The target is bacterial thioredoxin: MAVQHINDDEYDKLVKEGKPLVVDFWAPWCGPCRMIGPIFEEISNTLGDKVTFAKINVDENQKAASQNGVTSIPSIIFFKDGKRIDTLIGAVPKPMLEQKIKAVFAIQ

The starting design is a 76-residue minibinder: DDLSDEDFEILFIIMFEIFLEQEKRGVFDIRLTKFFLSLLERNRRRARRLFRKYKKKFEKRGGKDFFNYIKSFLFQ

In silico complex, binder last:
């Protein structure tokens, strides 16, 4: 399934569902965020059946970022069972991001 | 703000240098970036002039995505 572009309300609903969720916090002015976007989408094409992939624009949606103490972007935050379980800050290469997602959610 | 043209120019240069470095590091501080964008918006005429004045210098430093975003922000 493709990456979901969500707002604060949709963020709350996805976290409460409790399924494996990874959220990319980004903004249009953030060049490194633009590099992560395509990588995030590519990984969602192979892992999207096991993990929900979402991205949230912090300029338009301040609650989720505030609740998670997001002060810099890109920040990729991992949720399961309604709880934040890990955070990755800054742009990273695709292999590193993919391995991190697999490790966090125990995916082979 | 009520900054002189000279003080605004110094602030503009310092802030731009900071953001070019953040782009190289792969991460942007949200509050600092929003502050800078707000400052540019409130001082659009001076910001446009300074952007044109320092265009070559900033293009050489890397950080093309941030540079292009500011260009679009100021001139669009």
């Amino acid at each position: 399934m493709a990456v979901q572009h969500i707002n604060d309300d949709e963020y709350d609903k996805l976290v409460k569902e409790g399924k494996p969720l990874v959220v990319d916090f980004w903004a249009p002015w953030c060049g490194p965020c633009r590099m992560i976007g395509p990588i995030f989408e590519e990984i969602s094409n192979t892992l999207g059946d096991k993990v929900t992939f979402a991205k949230i624009n912090v300029d338009e949606n301040q609650k989720a970022a505030s609740q998670n103490g997001v002060t810099s972007i890109p920040s990729i935050i991992f949720f399961k069972d309604g709880k934040r379980i890990d955070t990755l800050i800054g742009a990273v290469p695709k292999p590193m991001l993919e391995q991190k997602i697999k490790a966090v959610f125990a995916i082979q | 703000d009520d900054l002189s043209d000279e003080d605004f120019e110094i602030l503009f240069i310092i802030m731009f240098e900071i953001f070019l470095e953040q782009e190289k590091r792969g991460v942007f501080d949200i509050r600092l970036t929003k502050f800078f964008l707000s400052l540019l918006e409130r001082n659009r005429r001076r910001a446009r002039r300074l952007f044109r004045k320092y265009k070559k210098k900033f293009e050489k430093r890397g950080g093309k995505d941030f540079f292009n975003y500011i260009k679009s922000f100021l001139f669009q």

Every structure and effect described here comes from computational prediction, not measurement.

The first candidate puts methionine in place of the binder's Phe28, arginine in place of Asp29 and lysine in place of Leu37. Phe28 lies against target Trp29 and Pro32, Leu37 also meets that tryptophan, and Asp29 only grazes the target. Together, the swaps are predicted to reduce affinity sharply. No reliable bound arrangement emerges, and the blame can't be assigned to any one swap.

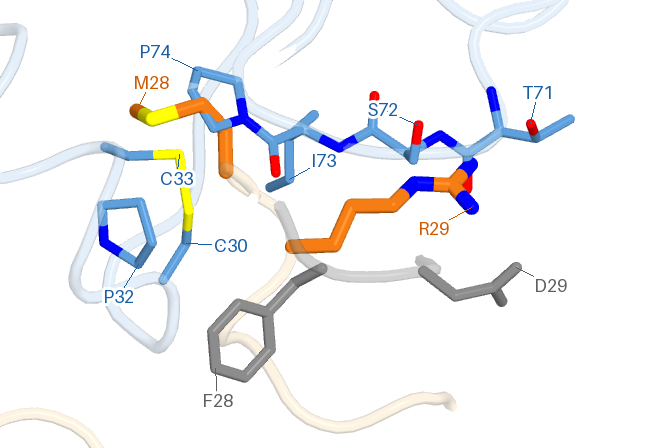
Methionine and arginine at binder positions 28 and 29, overlaid on the earlier pose near target Pro32, Thr71 and Ile73, with old side chains gray, new ones orange and target residues blue. Here and below, any dashes link polar atoms that lie close in one sampled model; the text goes by what most predictions agree on, which may be fewer bonds.

Next come lysine in place of Ile30, tyrosine in place of Phe66 and tryptophan in place of Tyr69. Ile30, on helix 2, nestles among target Trp29, Val58 and residues 70 to 73. On helix 4, Phe66 brushes Trp29, and Tyr69 rests on target Pro28 and Trp29. Predicted affinity drops steeply, and the binder finds no convincing placement. A charge in Ile30's largely nonpolar niche is one plausible cause.

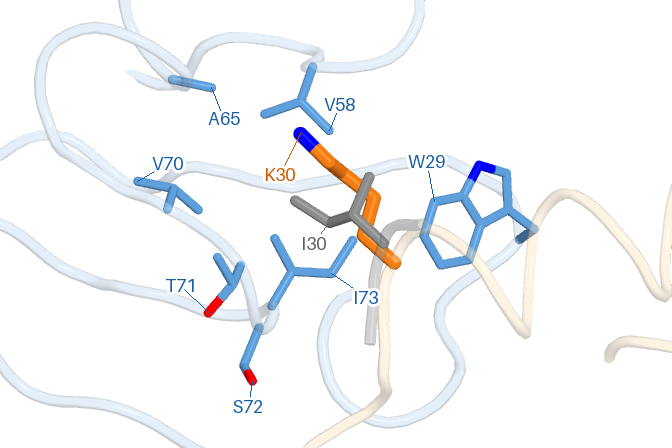
Lysine in place of Ile30, with target Trp29, Val58, Val70 and Ile73.

Phenylalanine in place of Tyr69 removes just the hydroxyl from the ring lying on target Pro28 and Trp29. This binder is expected to bind far less tightly than the running best. The complex can't be modelled with confidence. The hydroxyl may matter, though the original contacts show no hydrogen bond to the target that would explain why.

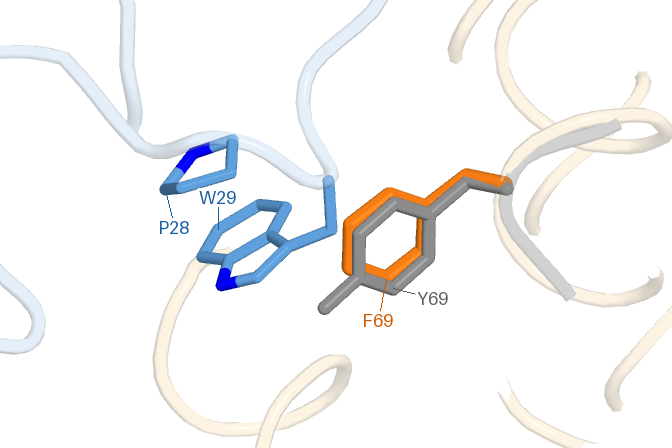
Phenylalanine in place of Tyr69, overlaid on the earlier pose beside target Pro28 and Trp29.

The fourth candidate has asparagine in place of Gly26, threonine in place of Asp65 and asparagine in place of Phe66. Gly26, in a loop, makes a backbone hydrogen bond with target Ala91, Asp65 touches target Gly31, and Phe66 skims Trp29. The computed effect on binding is a reduction. Asn26 leans on target Pro32 and Ala91 but lacks the backbone bond, while Thr65 still meets Gly31. Losing that bond or the ring at 66 could be responsible.

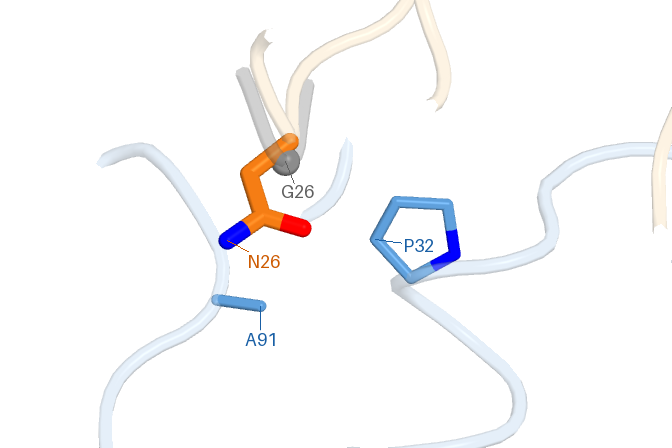
Asparagine in place of Gly26, with target Pro32 and Ala91.

Glutamate in place of Ile30 changes only the residue tucked between target Trp29, Val58 and Ile73. This should make binding much weaker. No dependable pose is found, probably because a carboxylate pays heavily for giving up water among nonpolar neighbours.

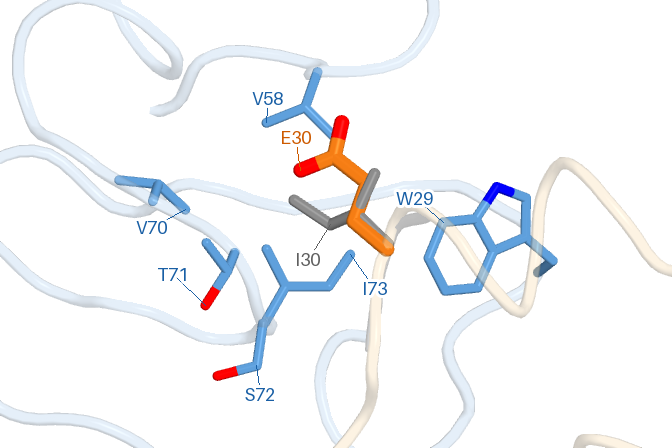
Glutamate in place of Ile30, overlaid on the earlier pose among target Trp29, Val58 and Ile73.

Another candidate combines methionine in place of Phe28, phenylalanine in place of Ile30 and glutamate in place of Asp65. Phe28 and Ile30 both press on target Trp29, and Asp65 meets target Gly31. Modelled binding worsens. Met28 adds target Cys30 and Glu65 forms a salt bridge with target Arg34, but Phe30 loses the packing along target residues 70 to 73, keeping Trp29, Val58 and a backbone bond to Thr71. A poorly fitting ring may outweigh the gains.

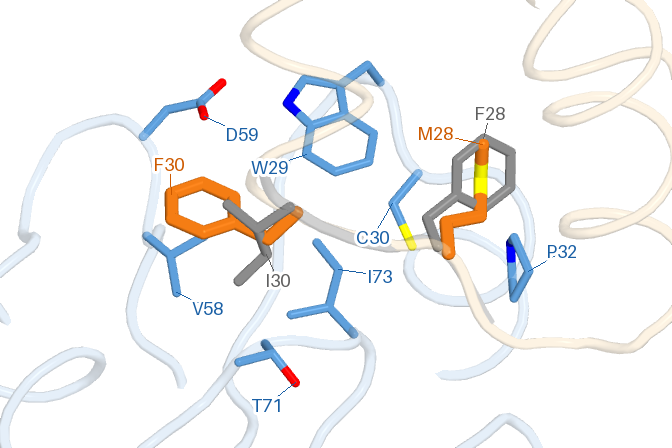
Phenylalanine at binder position 30 and methionine at 28, with target Trp29, Cys30, Val58 and Thr71.

Serine in place of Ile30 puts a small polar group where isoleucine spans target Trp29, Val58 and Val70. Compared with the running best, it is predicted to reduce affinity greatly. The binding geometry becomes uncertain. Since serine is uncharged, the site seems to need nonpolar bulk, and avoiding charge isn't enough.

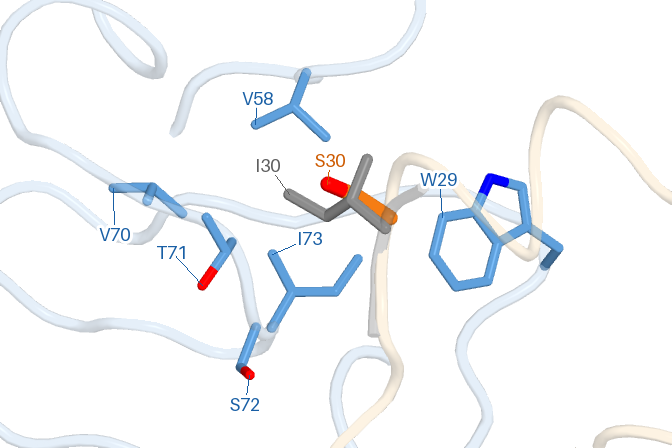
Serine in place of Ile30, with target Trp29, Val58, Val70 and Ile73.

In the binder's loop, the next candidate takes tyrosine in place of both Gly26 and Phe28, plus glutamine in place of Asp29. Gly26 and Phe28 hydrogen-bond to the backbones of target Ala91 and Ile73 respectively, while Asp29 makes only glancing contact. Predicted affinity goes down. Both bonds survive and Tyr26 reaches target Pro32 and Met35, though binder Lys34 stops packing against target Asp59. These contacts don't clearly account for the decline.

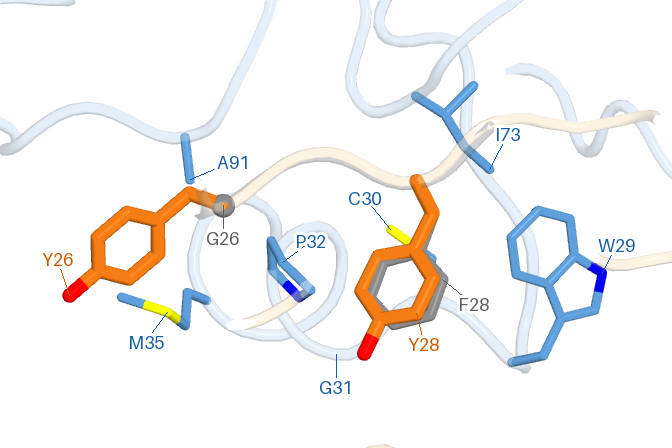
Tyrosines at binder positions 26 and 28, with target Trp29, Pro32, Met35 and Ala91.

Serine in place of Leu37 shortens a helix 2 side chain that sits against target Trp29. The binder is then expected to hold the target much less tightly. No trustworthy complex results, which suggests that leucine's nonpolar cover for the tryptophan is important, although it may also support the binder's fold.

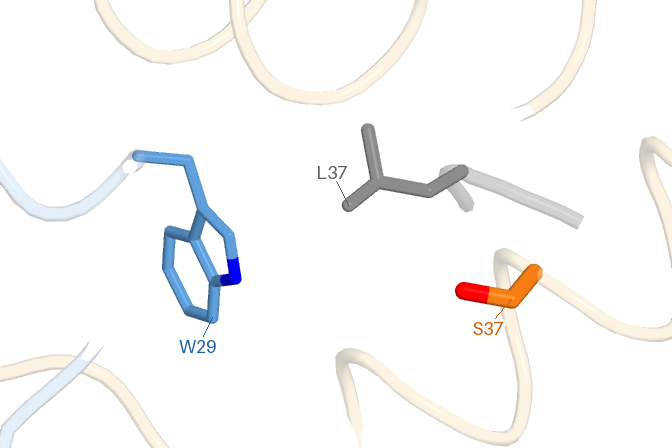
Serine in place of Leu37, beside target Trp29.

The tenth candidate has serine in place of both Lys34 and Phe66, and glutamate in place of Tyr69. Lys34 forms a salt bridge with target Asp59, Phe66 grazes Trp29, and Tyr69 covers target Pro28 and Trp29. The predicted effect on binding is a large reduction. Neither serine keeps a lasting contact, and Glu69 stays on Trp29 but trades Pro28 for a salt bridge with target Arg34. That new pairing apparently can't repay the combined losses.

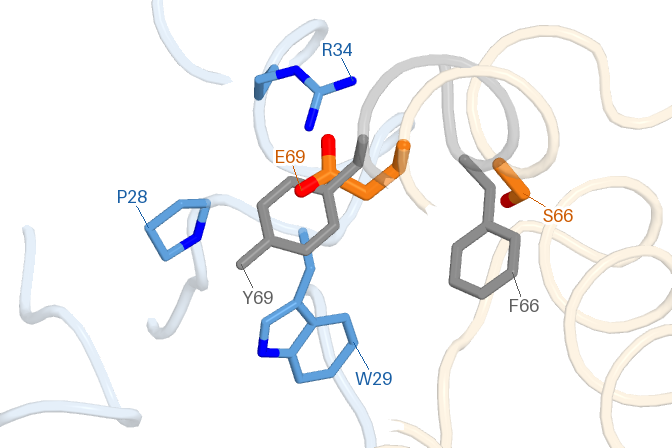
Glutamate at binder position 69 and serine at 66, with target Pro28, Trp29 and Arg34.

Now take serine in place of Asp29, valine in place of Ile70 and glutamate in place of Lys71. Asp29 lightly touches target Trp29, Thr71 and Ser72, and the other two, on helix 4, have no consistent target partner. These swaps should make binding tighter, and all three enter the running best. Ser29 is just as peripheral as the aspartate, and the other two still don't engage, so their contacts leave the gain unexplained.

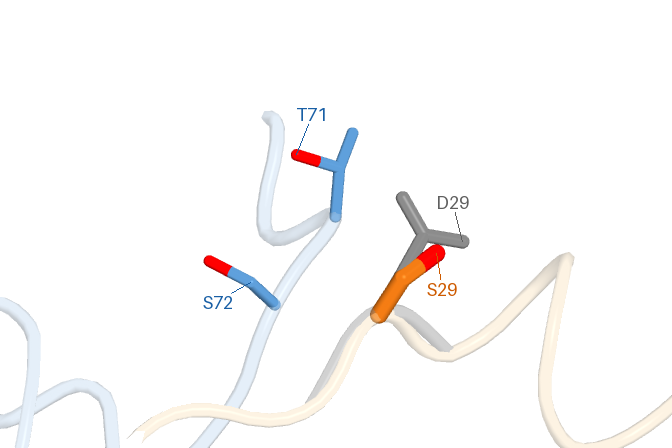
Serine in place of Asp29, with target Thr71 and Ser72.

On that background come leucine in place of Val27, phenylalanine in place of Leu37 and aspartate in place of Tyr69. Val27 lies on target Ser72 and Gly90, while the other two meet Trp29. Computed binding worsens. Leu27 keeps only Gly90, Phe37 makes no stable contact, and Asp69 pairs with target Arg34 instead of covering Pro28 and Trp29. Uncovering the tryptophan is a likely cost, though no swap is isolated here.

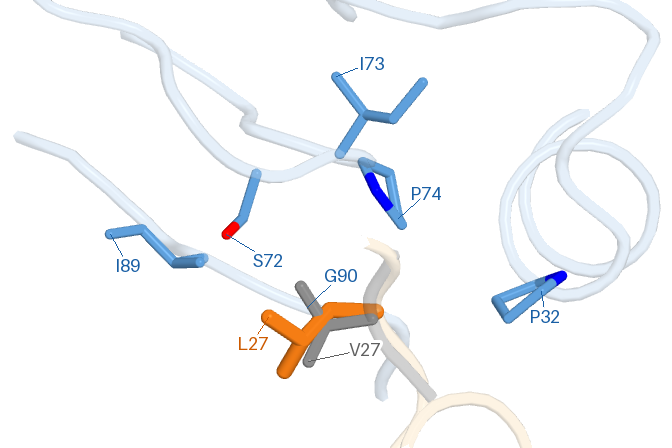
Leucine in place of Val27, with target Ser72, Ile73, Ile89 and Gly90.

Methionine in place of Phe28 now appears alone, replacing the ring against target Trp29 and Pro32. It is predicted to enhance affinity, and it is carried forward. Met28 keeps those contacts and the backbone bond to target Ile73 while adding target Cys30, and binder Asp65 reaches target Arg34. The flexible thioether may follow this surface better than a rigid ring. The earlier candidates containing Met28 probably suffered from their other swaps.

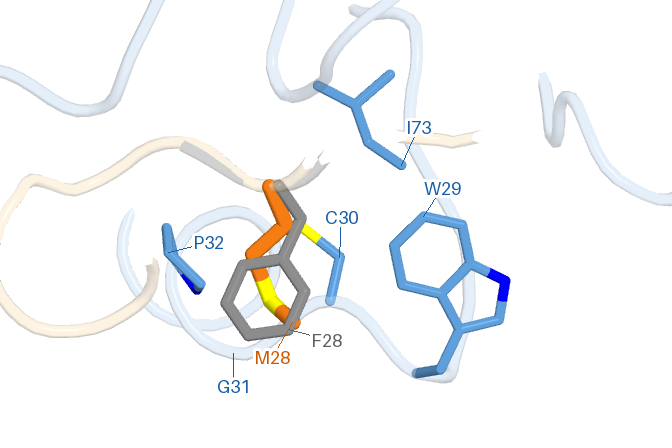
Methionine in place of Phe28, with target Trp29, Cys30, Pro32 and Ile73.

Alanine in place of Val27 trims a loop residue that now touches target Ser72, Ile73 and Gly90. Predicted affinity stays about the same, so valine remains. Ala27 merely skims that patch, and binder Lys34 loses its salt bridge to target Asp59, suggesting that neither interaction is essential.

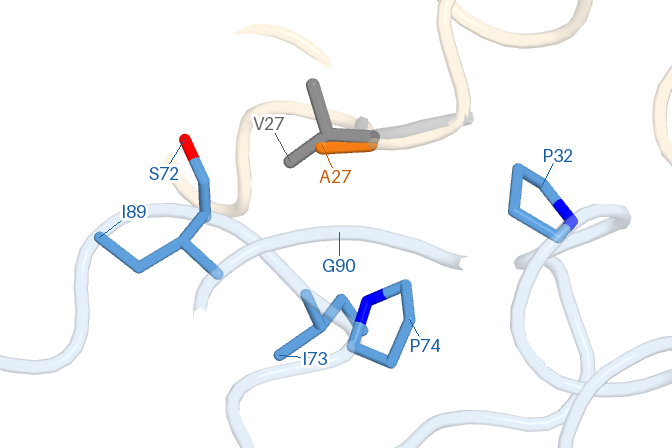
Alanine in place of Val27, with target Ser72, Ile73 and Gly90.

Aspartate in place of the binder's own Ser72 alters a helix 4 position with no persistent target contact. This candidate is expected to bind about as tightly as the running best, and it isn't kept. The aspartate finds no partner either, which is presumably why the charge matters little.

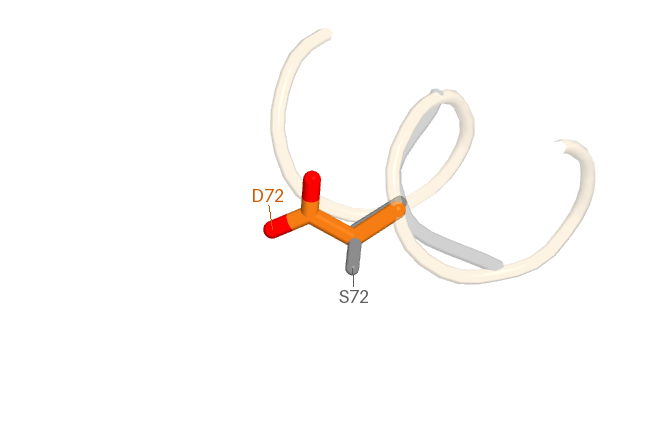
Aspartate in place of binder Ser72, with no target residue near enough to draw.

Leucine in place of Phe19 changes a helix 1 residue that also lacks a regular target partner. The modelled effect on binding is an improvement, and the swap joins the running best. Leu19 doesn't engage the target itself, but binder Glu23 gains contact with target Pro32 and Ile30 with target Ser72, while Asp65 leaves target Arg34. The smaller side chain may let helix 1 settle differently.

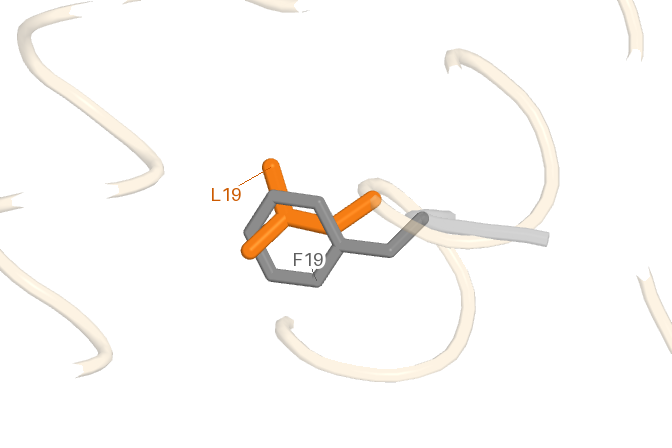
Leucine in place of Phe19, with no target residue close enough to show.

Another candidate puts leucine in place of each of Val27, Ile30 and Lys34. Val27 meets target Ser72, Ile73 and Gly90, Ile30 fills its niche beside Trp29, and Lys34 pairs with target Asp59. These swaps should make binding weaker. Leu27 adds target Ile89, but Leu34 can't form the salt bridge, and Leu30 loses the packing along target residues 70 to 73. Phenylalanine lost the same packing, hinting that isoleucine's branching near the backbone matters, though neither replacement appears alone.

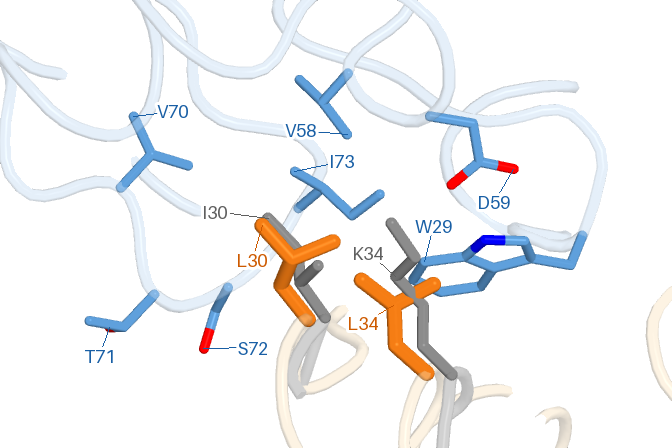
Leucines at binder positions 30 and 34, with target Trp29, Val58, Asp59 and Thr71.

The best design overall carries Leu19, Met28, Ser29, Val70 and Glu71, and is predicted to bind far better than the start, with a confidently modelled interface: DDLSDEDFEILFIIMFEILLEQEKRGVMSIRLTKFFLSLLERNRRRARRLFRKYKKKFEKRGGKDFFNYVESFLFQ

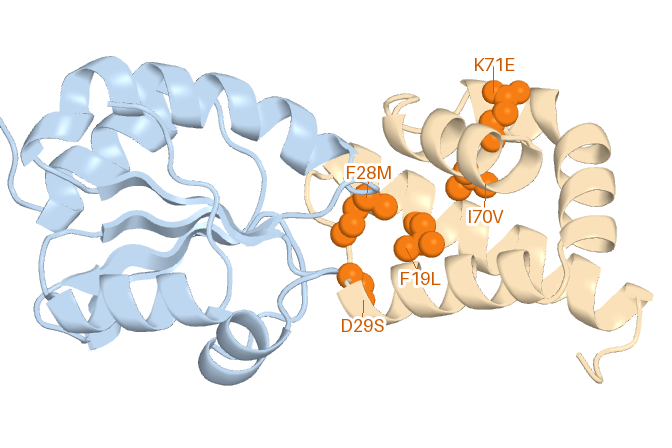
The whole final complex, with the target pale blue, the binder pale orange and the side chains that differ from the start as orange spheres.

The predictions favor a binder that surrounds target Trp29, here with Met28, Ile30, Thr33, Leu37, Phe66 and Tyr69. Backbone hydrogen bonds from binder positions 26, 28 and 30 to target Ala91, Ile73 and Thr71 hold the loop and the adjoining helix in place. The preferred side chains are flexible methionine at 28, isoleucine at 30, leucine at 37 and tyrosine, hydroxyl included, at 69. Glycine is the safest choice at 26, position 27 tolerates alanine, and leucine at 19 seems to help indirectly.

The predictions argue against charged or small polar residues at 30, polar ones at 37, and giving up packing around target Trp29 for a salt bridge to target Arg34.